Biochemist: The target is a DUF4116 domain-containing protein from Clostridioides: MQHEINLKRVSENGLYLKEVKEQTEDICLESVRQNGVYLYFVKNQTDDICREALKSNASAIYFIDSKKIDEYIEKFNIRELKATDTNKGVIAVKENGEWLFSLDCQKNISKDEFIDMIYNMDNVNKQIYTDFIENLG

The starting design is a 75-residue minibinder: MEELRESLESYGFVPEAQELMQELLDYVEENGEAEPFLEDNRERFDEVYDGMEDDDEMILKYIMLLIEIKRYLRQ

In silico complex, binder last:
């Protein structure tokens, strides 16, 4: 009964994970699928939870357990563009042969969506973003 | 570090939380790590977190600040 209540609450709002005392894997998965940065609230990180978190938000990489983070960076081809005065930070992850992008710690977007967002930015050095994309190889 | 302090100022935490996060950033800049400060000040962080727990936007900004600190430390 409490498990069913928690799962329902988390399905309605993934941030509810922060209120869940007894975290089961299915509750954690439901949360991080909505936004991978909710990995911050996961007490017991399994491989499935970490994979789903990165698919949802590549910026979740910084919440992966320090013992595993380097493995996941390599395994998921994590790439980073540092924030500067002229650009926002970006973390890219490769999913099923396609690159996904967490711009400014936000949920992953596709390459086409990322390009559209760059195009619509004002007062931004757009070349740094296009160079980042080109260098992903 | 300047980018990180600018982000903190823009997030608009309540004064108590803003001050604690500034102290954290000072510690990180001086010591190259965050964990000892987090442990030594656990009760203050718990109190700040409790004060924002009903504000999803503030919690997300807190999470984003933690990501930015972890980025800084991995440089």
């Amino acid at each position: 009964m409490q498990h069913e209540i928690n799962l329902k609450r988390v399905s309605e709002n993934g941030l509810y994970l922060k209120e869940v005392k007894e975290q089961t894997e299915d509750i954690c998965l439901e949360s991080v699928r909505q936004n991978g940065v909710y990995l911050y609230f996961v007490k017991n990180q399994t491989d499935d939870i970490c994979r789903e978190a990165l698919k949802s938000n590549a910026s979740a990489i910084y919440f992966i357990d320090s013992k595993k983070i380097d493995e996941y960076i390599e395994k998921f081809n994590i790439r980073e563009l540092k924030a500067t005065d002229t650009n926002k930070g970006v973390i890219a992850v490769k999913e099923n042969g396609e690159w996904l992008f967490s711009l400014d710690c936000q949920k992953n977007i596709s390459k086409d969506e990322f390009i559209d967002m760059i195009y619509n930015m004002d007062n931004v050095n757009k070349q740094i973003y296009t160079d980042f994309i080109e260098n992903l190889g | 570090m300047e980018e990180l302090r600018e982000s903190l100022e823009s997030y608009g935490f309540v004064p108590e939380a803003q001050e604690l996060m500034q102290e954290l950033l000072d510690y990180v800049e001086e010591n190259g790590e965050a964990e000892p400060f987090l442990e030594d000040n656990r009760e203050r962080f718990d109190e700040v977190y409790d004060g924002m727990e009903d504000d999803d936007e503030m919690i997300l900004k807190y999470i984003m600040l933690l990501i930015e600190i972890k980025r800084y430390l991995r440089q």

Where do they meet?

Structural biologist: The binder's fourth helix lies across the target's Val37, Tyr40, Phe41, Tyr62 and Phe63, a largely aromatic patch. The preceding loop approaches target Lys18 and Glu19, while the helix's far end reaches target Glu80 and Lys82. All structures and binding outcomes here are predictions, with no measurements behind them.

Biochemist: Binder Arg71 rests on target Tyr62 and forms a salt bridge with Glu80. Would changing arginine 71 to methionine hurt the binder's grip?

Structural biologist: No, predicted binding holds about steady, so the starting design remains our template. Methionine loses the salt bridge but lies against target Tyr62 and Ile91, which may compensate.

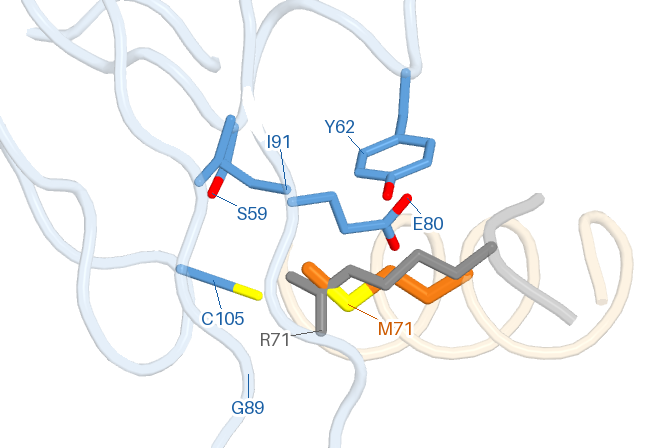
Arginine 71 to methionine, with the old side chain gray, the new one orange, and target residues including Tyr62, Glu80 and Ile91 blue. Only one of the repeated predictions is pictured each time, with dashes for its possible hydrogen bonds; the discussion ignores those that don't recur across predictions.

Biochemist: Is arginine 71 to threonine, at those same contacts, likely to make the binder stickier?

Structural biologist: No, it is predicted to be less sticky. Threonine only grazes target Tyr62, and binder Ile67 loses target Cys105. A short side chain apparently gives up the salt bridge without supplying methionine's packing.

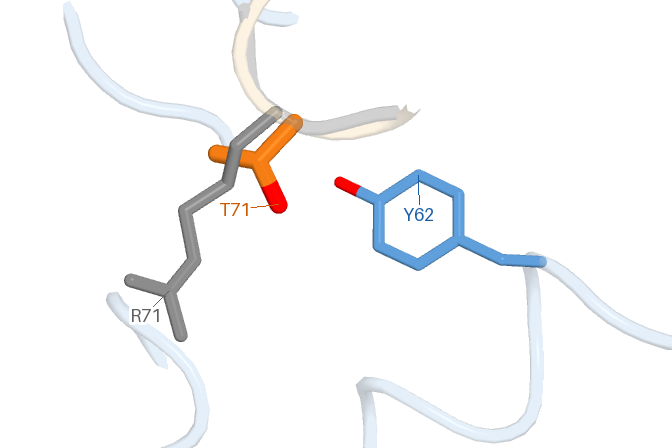
Arginine 71 to threonine beside target Tyr62, with the old binder overlaid on the new pose.

Biochemist: Binder Arg74 also leans on target Tyr62. Is the binder worse after changing arginine 74 to valine?

Structural biologist: Yes, it is predicted to bind worse. Valine scarcely reaches target Tyr62 and Lys82, suggesting that length matters here too.

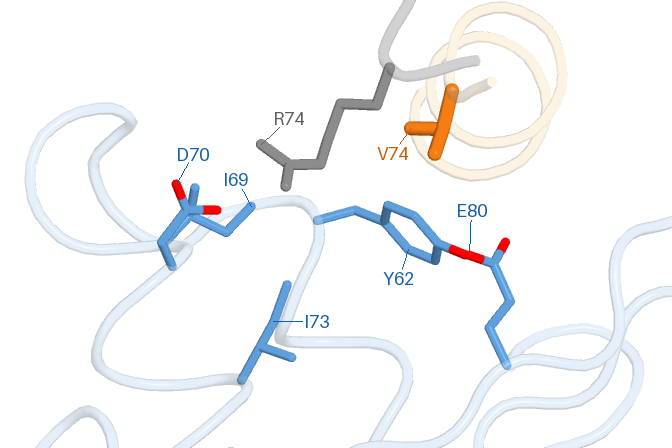
Arginine 74 to valine near target Tyr62, Asp70 and Glu80.

Biochemist: Binder Glu53 makes a backbone hydrogen bond to target Lys18 but sits near the similarly charged Glu19. Does glutamate 53 to valine favour or disfavour binding?

Structural biologist: Neither, in the predictions. Valine has no lasting target contact, so relief from repulsion may be offset by losing the hydrogen bond.

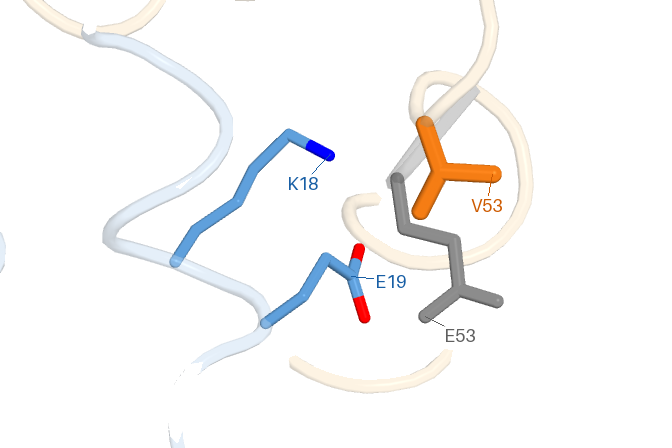
Glutamate 53 to valine near target Lys18 and Glu19.

Biochemist: Were the binder to carry glutamate 53 to serine instead, how would it fare?

Structural biologist: It is predicted to fare better, and becomes the template. Serine keeps the backbone bond to target Lys18 without placing a negative charge beside Glu19, which plausibly explains the gain. Elsewhere, binder Ile67 gains target Ser59, while binder Ile59 and Tyr62 lose target Lys18 and Tyr40, respectively.

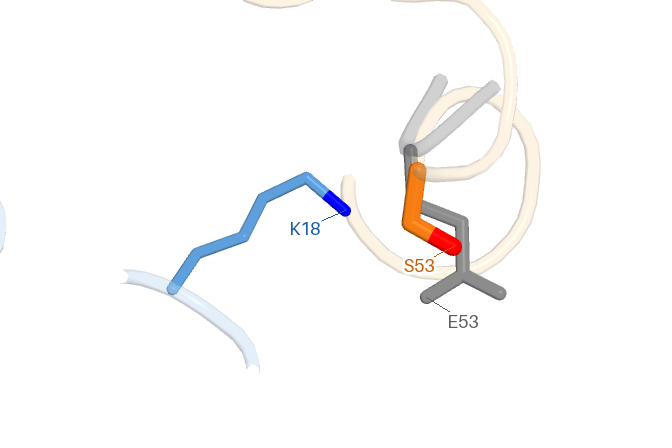
Glutamate 53 to serine beside target Lys18.

Biochemist: Binder Lys70 lies across target Tyr62 and Phe63. Would lysine 70 to phenylalanine hurt the grip?

Structural biologist: Yes, it is expected to weaken binding. The ring keeps target Tyr62 but loses Phe63. Lysine's flexible chain may follow this surface more easily than a rigid ring can.

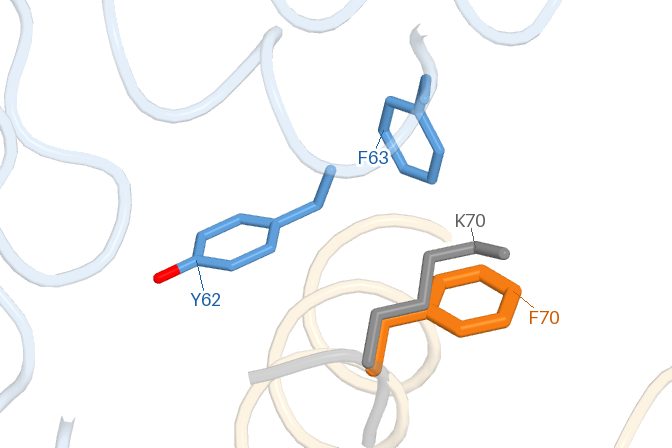
Lysine 70 to phenylalanine beside target Tyr62 and Phe63.

Biochemist: Take serine 53 to asparagine, methionine 64 to histidine and lysine 70 to leucine together. The serine bonds to target Lys18, the methionine has no stable contact in this template, and the lysine spans those two rings. Is this variant likely to be stickier?

Structural biologist: No, it is computed to be less sticky. Yet asparagine adds hydrogen bonds to target Lys18 and Glu19, leucine keeps both rings, and histidine remains unengaged. The contacts don't explain the loss, and no single change can be blamed.

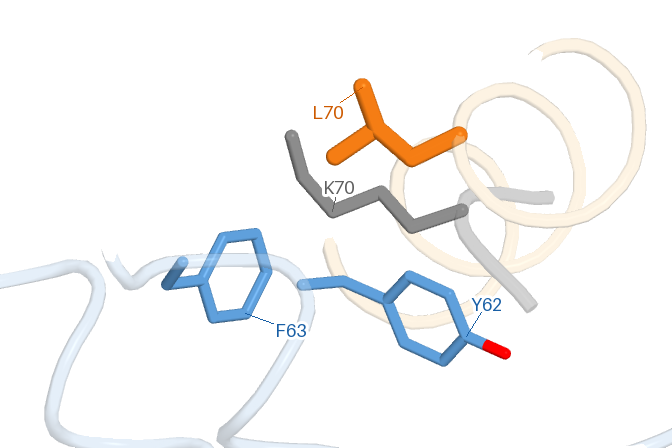
Lysine 70 to leucine beside target Tyr62 and Phe63.

Biochemist: Ser7, in the binder's first helix, has no consistent target contact. Is the binder worse after serine 7 to leucine?

Structural biologist: No, it is predicted to bind better, and Leu7 joins Ser53 in the template. Leucine makes no consistent contact either, so the interface offers no explanation. It favours helices more than serine does and might steady the binder's fold.

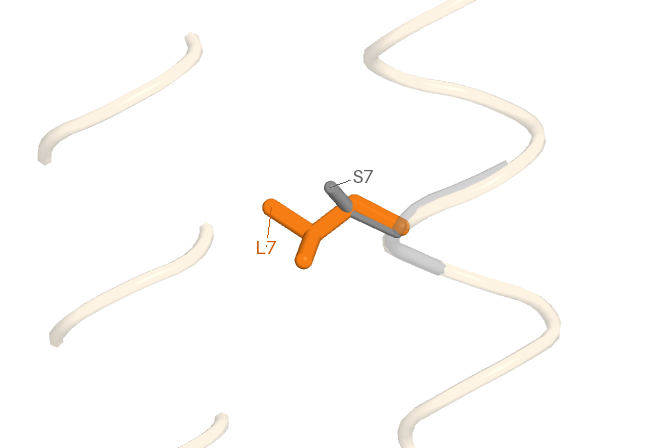
Serine 7 to leucine, with the old binder overlaid on the new pose and no target residue close enough to draw.

Biochemist: Binder Leu60 now touches target Leu15 and Tyr38. Binder Arg71 hydrogen-bonds to target Ser59 and touches Tyr62 and Ala83, while binder Arg74 meets target Tyr62 and pairs with Glu80, near Lys82. How would leucine 60 to valine, arginine 71 to valine and arginine 74 to leucine fare together?

Structural biologist: Far worse than the template, by prediction. The binder cannot be placed reliably, so its new contacts are unknown. Shortening all three side chains may remove too much packing and polar bonding at once.

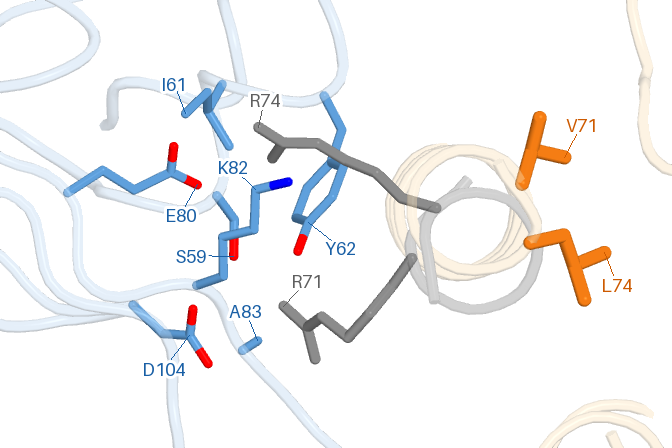
Arginine 71 to valine and arginine 74 to leucine, overlaid on the earlier pose near target Ser59, Tyr62 and Glu80.

Biochemist: Binder Ile63 nestles among target Val37, Tyr40, Phe41 and Phe63. Does isoleucine 63 to leucine favour or disfavour binding?

Structural biologist: It disfavours predicted binding. Leucine touches the same residues, but the binder shifts. Its different branching may fit less comfortably with this template's other side chains.

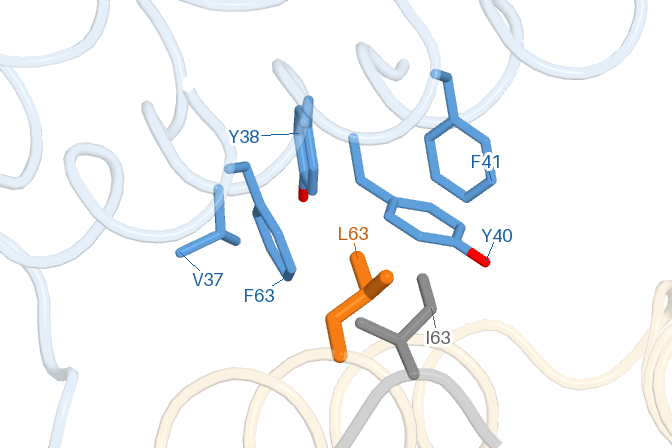
Isoleucine 63 to leucine among target Val37, Tyr40, Phe41 and Phe63.

Biochemist: Tyr49, in the binder's third helix, rests against target Phe41. Would tyrosine 49 to phenylalanine hurt the grip?

Structural biologist: Yes, modelled binding weakens. The ring keeps target Phe41 and adds Lys18, so local contacts give no clear reason. Binder Glu3 also comes near target Asp85, a possible source of repulsion.

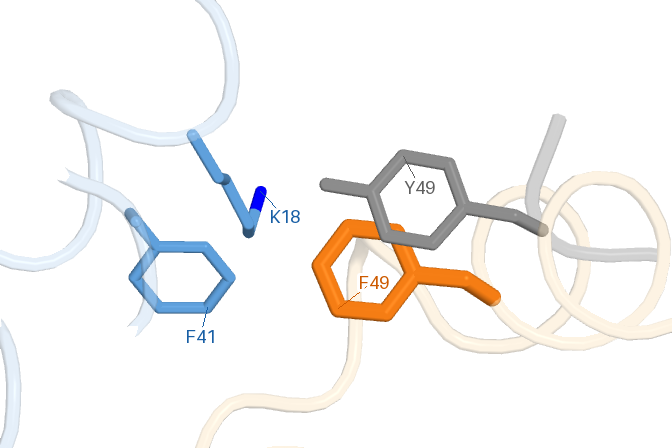
Tyrosine 49 to phenylalanine beside target Lys18 and Phe41.

Biochemist: Suppose tyrosine 49 to phenylalanine comes with serine 53 to glutamate and tyrosine 62 to phenylalanine. The old residues respectively touch target Phe41, bond to Lys18 and brush Tyr40. Is that likely to be stickier?

Structural biologist: No, predicted binding is about unchanged. In a shifted pose, binder Phe49 meets target Tyr40 and Phe41, the glutamate grazes target Lys18, and binder Phe62 has no lasting contact. Gains and losses may cancel.

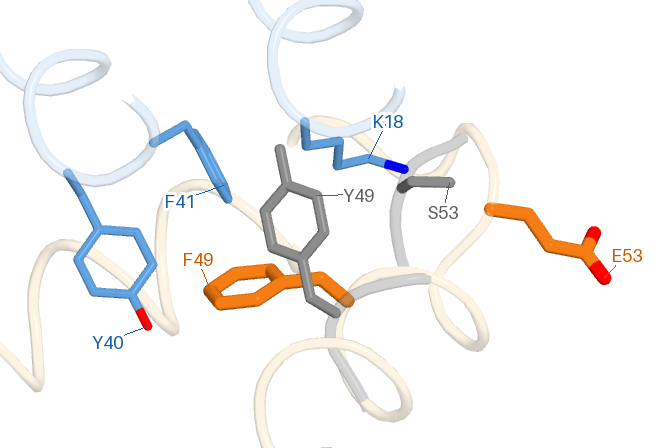
Tyrosine 49 to phenylalanine and serine 53 to glutamate near target Lys18, Tyr40 and Phe41, with the old binder overlaid on the new pose.

Biochemist: Now combine tyrosine 49 to phenylalanine, isoleucine 63 to leucine and methionine 64 to serine. The tyrosine touches target Phe41, the isoleucine sits in the aromatic patch, and the methionine lacks a regular partner. Is this a worse binder than the template?

Structural biologist: No, it is predicted to bind better, and all three changes enter the template. The pose shifts, with the phenylalanine against target Tyr40 and Phe41, the leucine against those and target Phe63, and the new serine against target Cys105. Binder Ser53 trades its backbone bond for hydrogen bonds to target Lys18 and Glu19. Since the first two changes each fare worse alone, they seem to depend on context. No variant isolates binder Ser64.

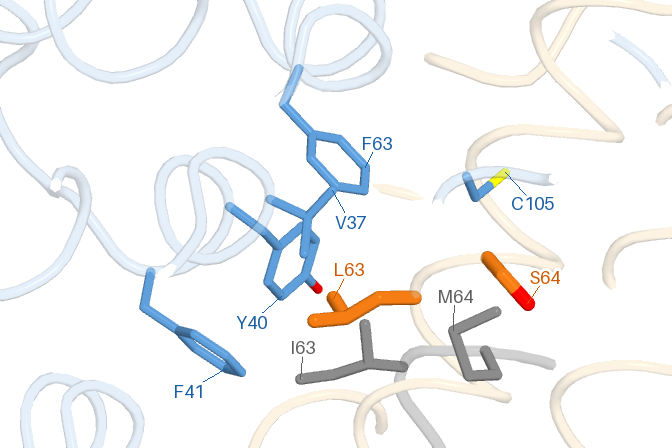
Isoleucine 63 to leucine and methionine 64 to serine near target Tyr40, Phe41, Phe63 and Cys105.

Biochemist: Given those bonds to target Lys18 and Glu19, does serine 53 to phenylalanine favour or disfavour binding?

Structural biologist: It strongly disfavours computed binding. The ring presses against both residues but cannot replace the hydrogen bonds, and binder Arg71 loses its salt bridge to target Glu80. A bulky nonpolar group probably suits this charged edge poorly.

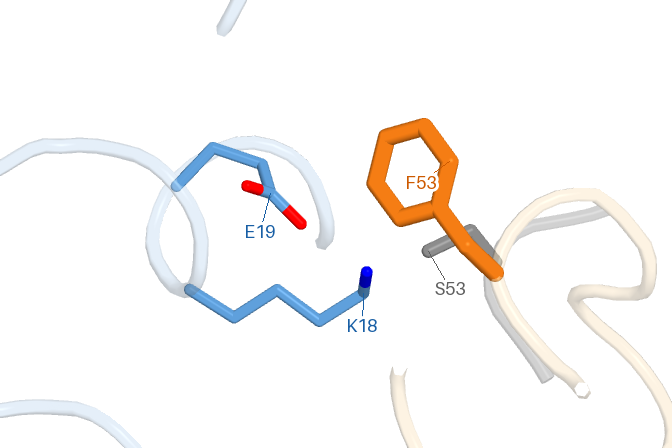
Serine 53 to phenylalanine beside target Lys18 and Glu19.

Biochemist: Binder Phe49 sits against target Tyr40 and Phe41. Were we to revert phenylalanine 49 to tyrosine, how would the binder fare?

Structural biologist: Far worse than the template, the predictions say. Tyrosine keeps target Phe41 but exchanges Tyr40 for Lys18, and binder Ser53 loses both hydrogen bonds. The hydroxyl, preferred in the earlier template, appears to disrupt this arrangement.

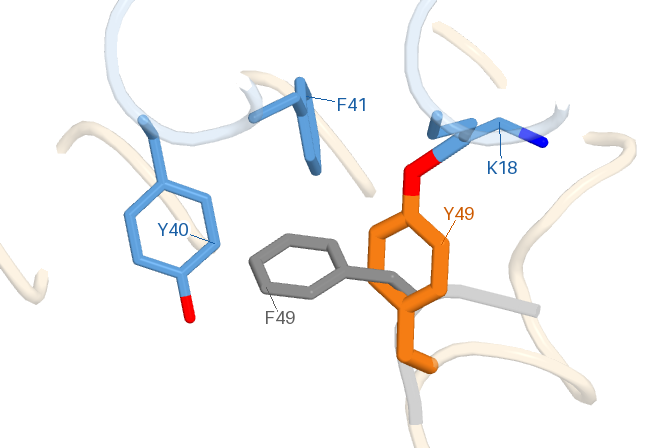
Phenylalanine 49 to tyrosine near target Lys18, Tyr40 and Phe41.

Biochemist: Binder Ile67 is surrounded by target Val37, Ser59, Tyr62, Phe63 and Cys105. Is isoleucine 67 to arginine likely to make the binder stickier?

Structural biologist: No, it is predicted to be far less sticky. Arginine loses target Val37 and Ser59, and binder Ser53 loses its hydrogen bonds. Fitting a long, charged side chain into this mostly nonpolar hollow is probably costly.

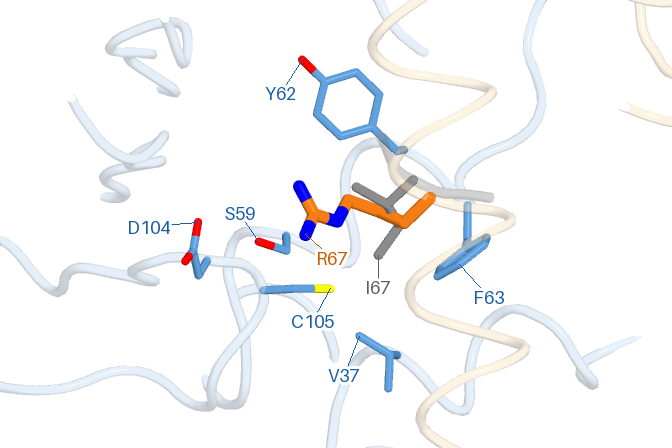
Isoleucine 67 to arginine among target Val37, Ser59, Tyr62, Phe63 and Cys105.

Biochemist: Binder Glu3 lies near target Asp85, and binder Leu60 skims target Asn35, Val37 and Tyr38. Binder Arg74 touches target Tyr62 and now pairs with target Asp70. Is the binder worse after glutamate 3 to isoleucine, leucine 60 to phenylalanine and arginine 74 to methionine?

Structural biologist: Yes, it is expected to bind far worse. On the target, isoleucine brushes Asp85, phenylalanine meets Tyr38 and methionine keeps Tyr62. The salt bridge disappears, as do binder Ser53's hydrogen bonds. Those losses may matter, though the three changes can't be separated.

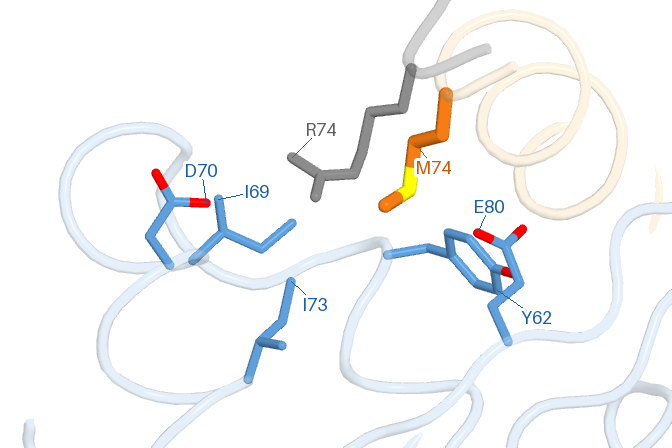
Arginine 74 to methionine near target Tyr62, Asp70 and Glu80.

Biochemist: In this template, binder Arg71 touches target Tyr62 and Gly89, pairs with Glu80 and bonds to Leu81's backbone. Does arginine 71 to methionine favour or disfavour binding here?

Structural biologist: It is predicted to do neither, so arginine stays. Methionine gives up the polar bonds but lies along target Tyr62 and Lys82, again suggesting that reach matters more than charge at this position.

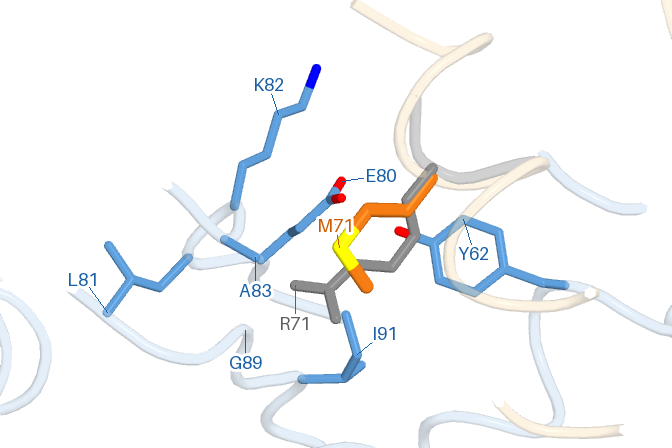
Arginine 71 to methionine near target Tyr62, Glu80, Leu81 and Lys82.

Biochemist: Binder Glu35 has no regular target contact, binder Phe49 meets target Tyr40 and Phe41, and binder Asp56 hydrogen-bonds to target Asn13 and touches Leu15. How would glutamate 35 to lysine, phenylalanine 49 to methionine and aspartate 56 to asparagine fare?

Structural biologist: Worse than the template, by prediction. Lysine remains unengaged, methionine swaps target Tyr40 for Lys18, and asparagine keeps target Leu15 but loses Asn13. Binder Ser53 also loses target Glu19. Poorer aromatic packing and lost hydrogen bonds could both contribute.

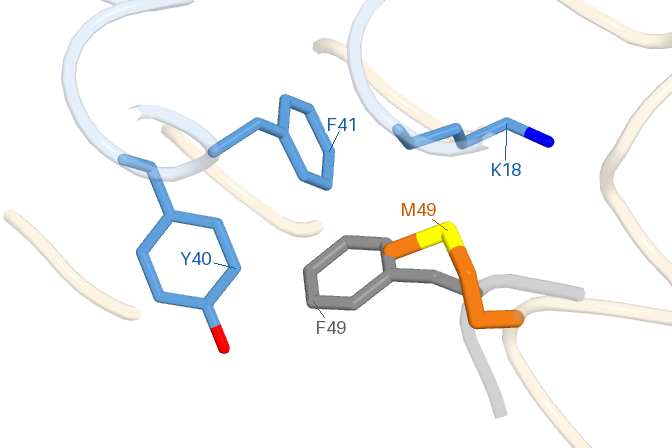
Phenylalanine 49 to methionine near target Lys18, Tyr40 and Phe41.

Biochemist: Which design comes out best overall?

Structural biologist: The one carrying serine 7 to leucine, tyrosine 49 to phenylalanine, glutamate 53 to serine, isoleucine 63 to leucine and methionine 64 to serine. It is predicted to bind far better than the start, with a confidently modelled interface. Its sequence is: MEELRELLESYGFVPEAQELMQELLDYVEENGEAEPFLEDNRERFDEVFDGMSDDDEMILKYLSLLIEIKRYLRQ

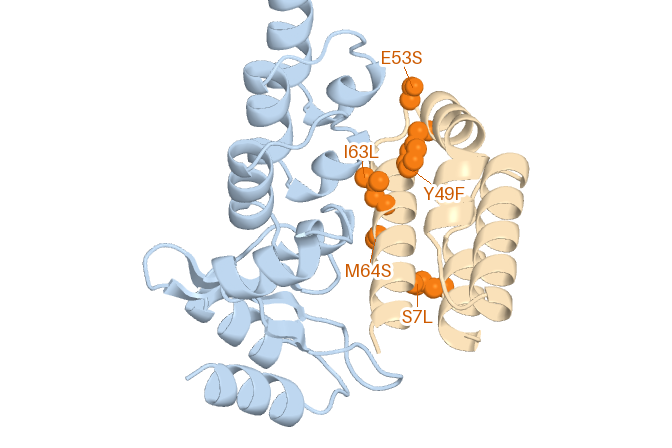
The final complex, with the target pale blue, the binder pale orange and side chains that differ from the start as orange spheres.

Biochemist: What does this target want from a binder?

Structural biologist: The predictions favour a nonpolar centre, with binder Phe49, Leu63, Leu66 and Ile67 covering the target's aromatic patch. Binder Phe49, Leu63 and Ser64 are best taken as a set. At the polar edge, they favour a small hydrogen-bonding serine at binder position 53, facing target Lys18 and Glu19, with binder Asp56 reaching target Asn13.

Around target Tyr62, they favour long, flexible binder side chains: lysine at 70, arginine or methionine at 71, and arginine at 74. Away from the interface, they prefer leucine at 7. In the binder, they argue against arginine at 67, phenylalanine at 53 or 70, short branched residues at 71 or 74, and tyrosine at 49 once Leu63 and Ser64 are present.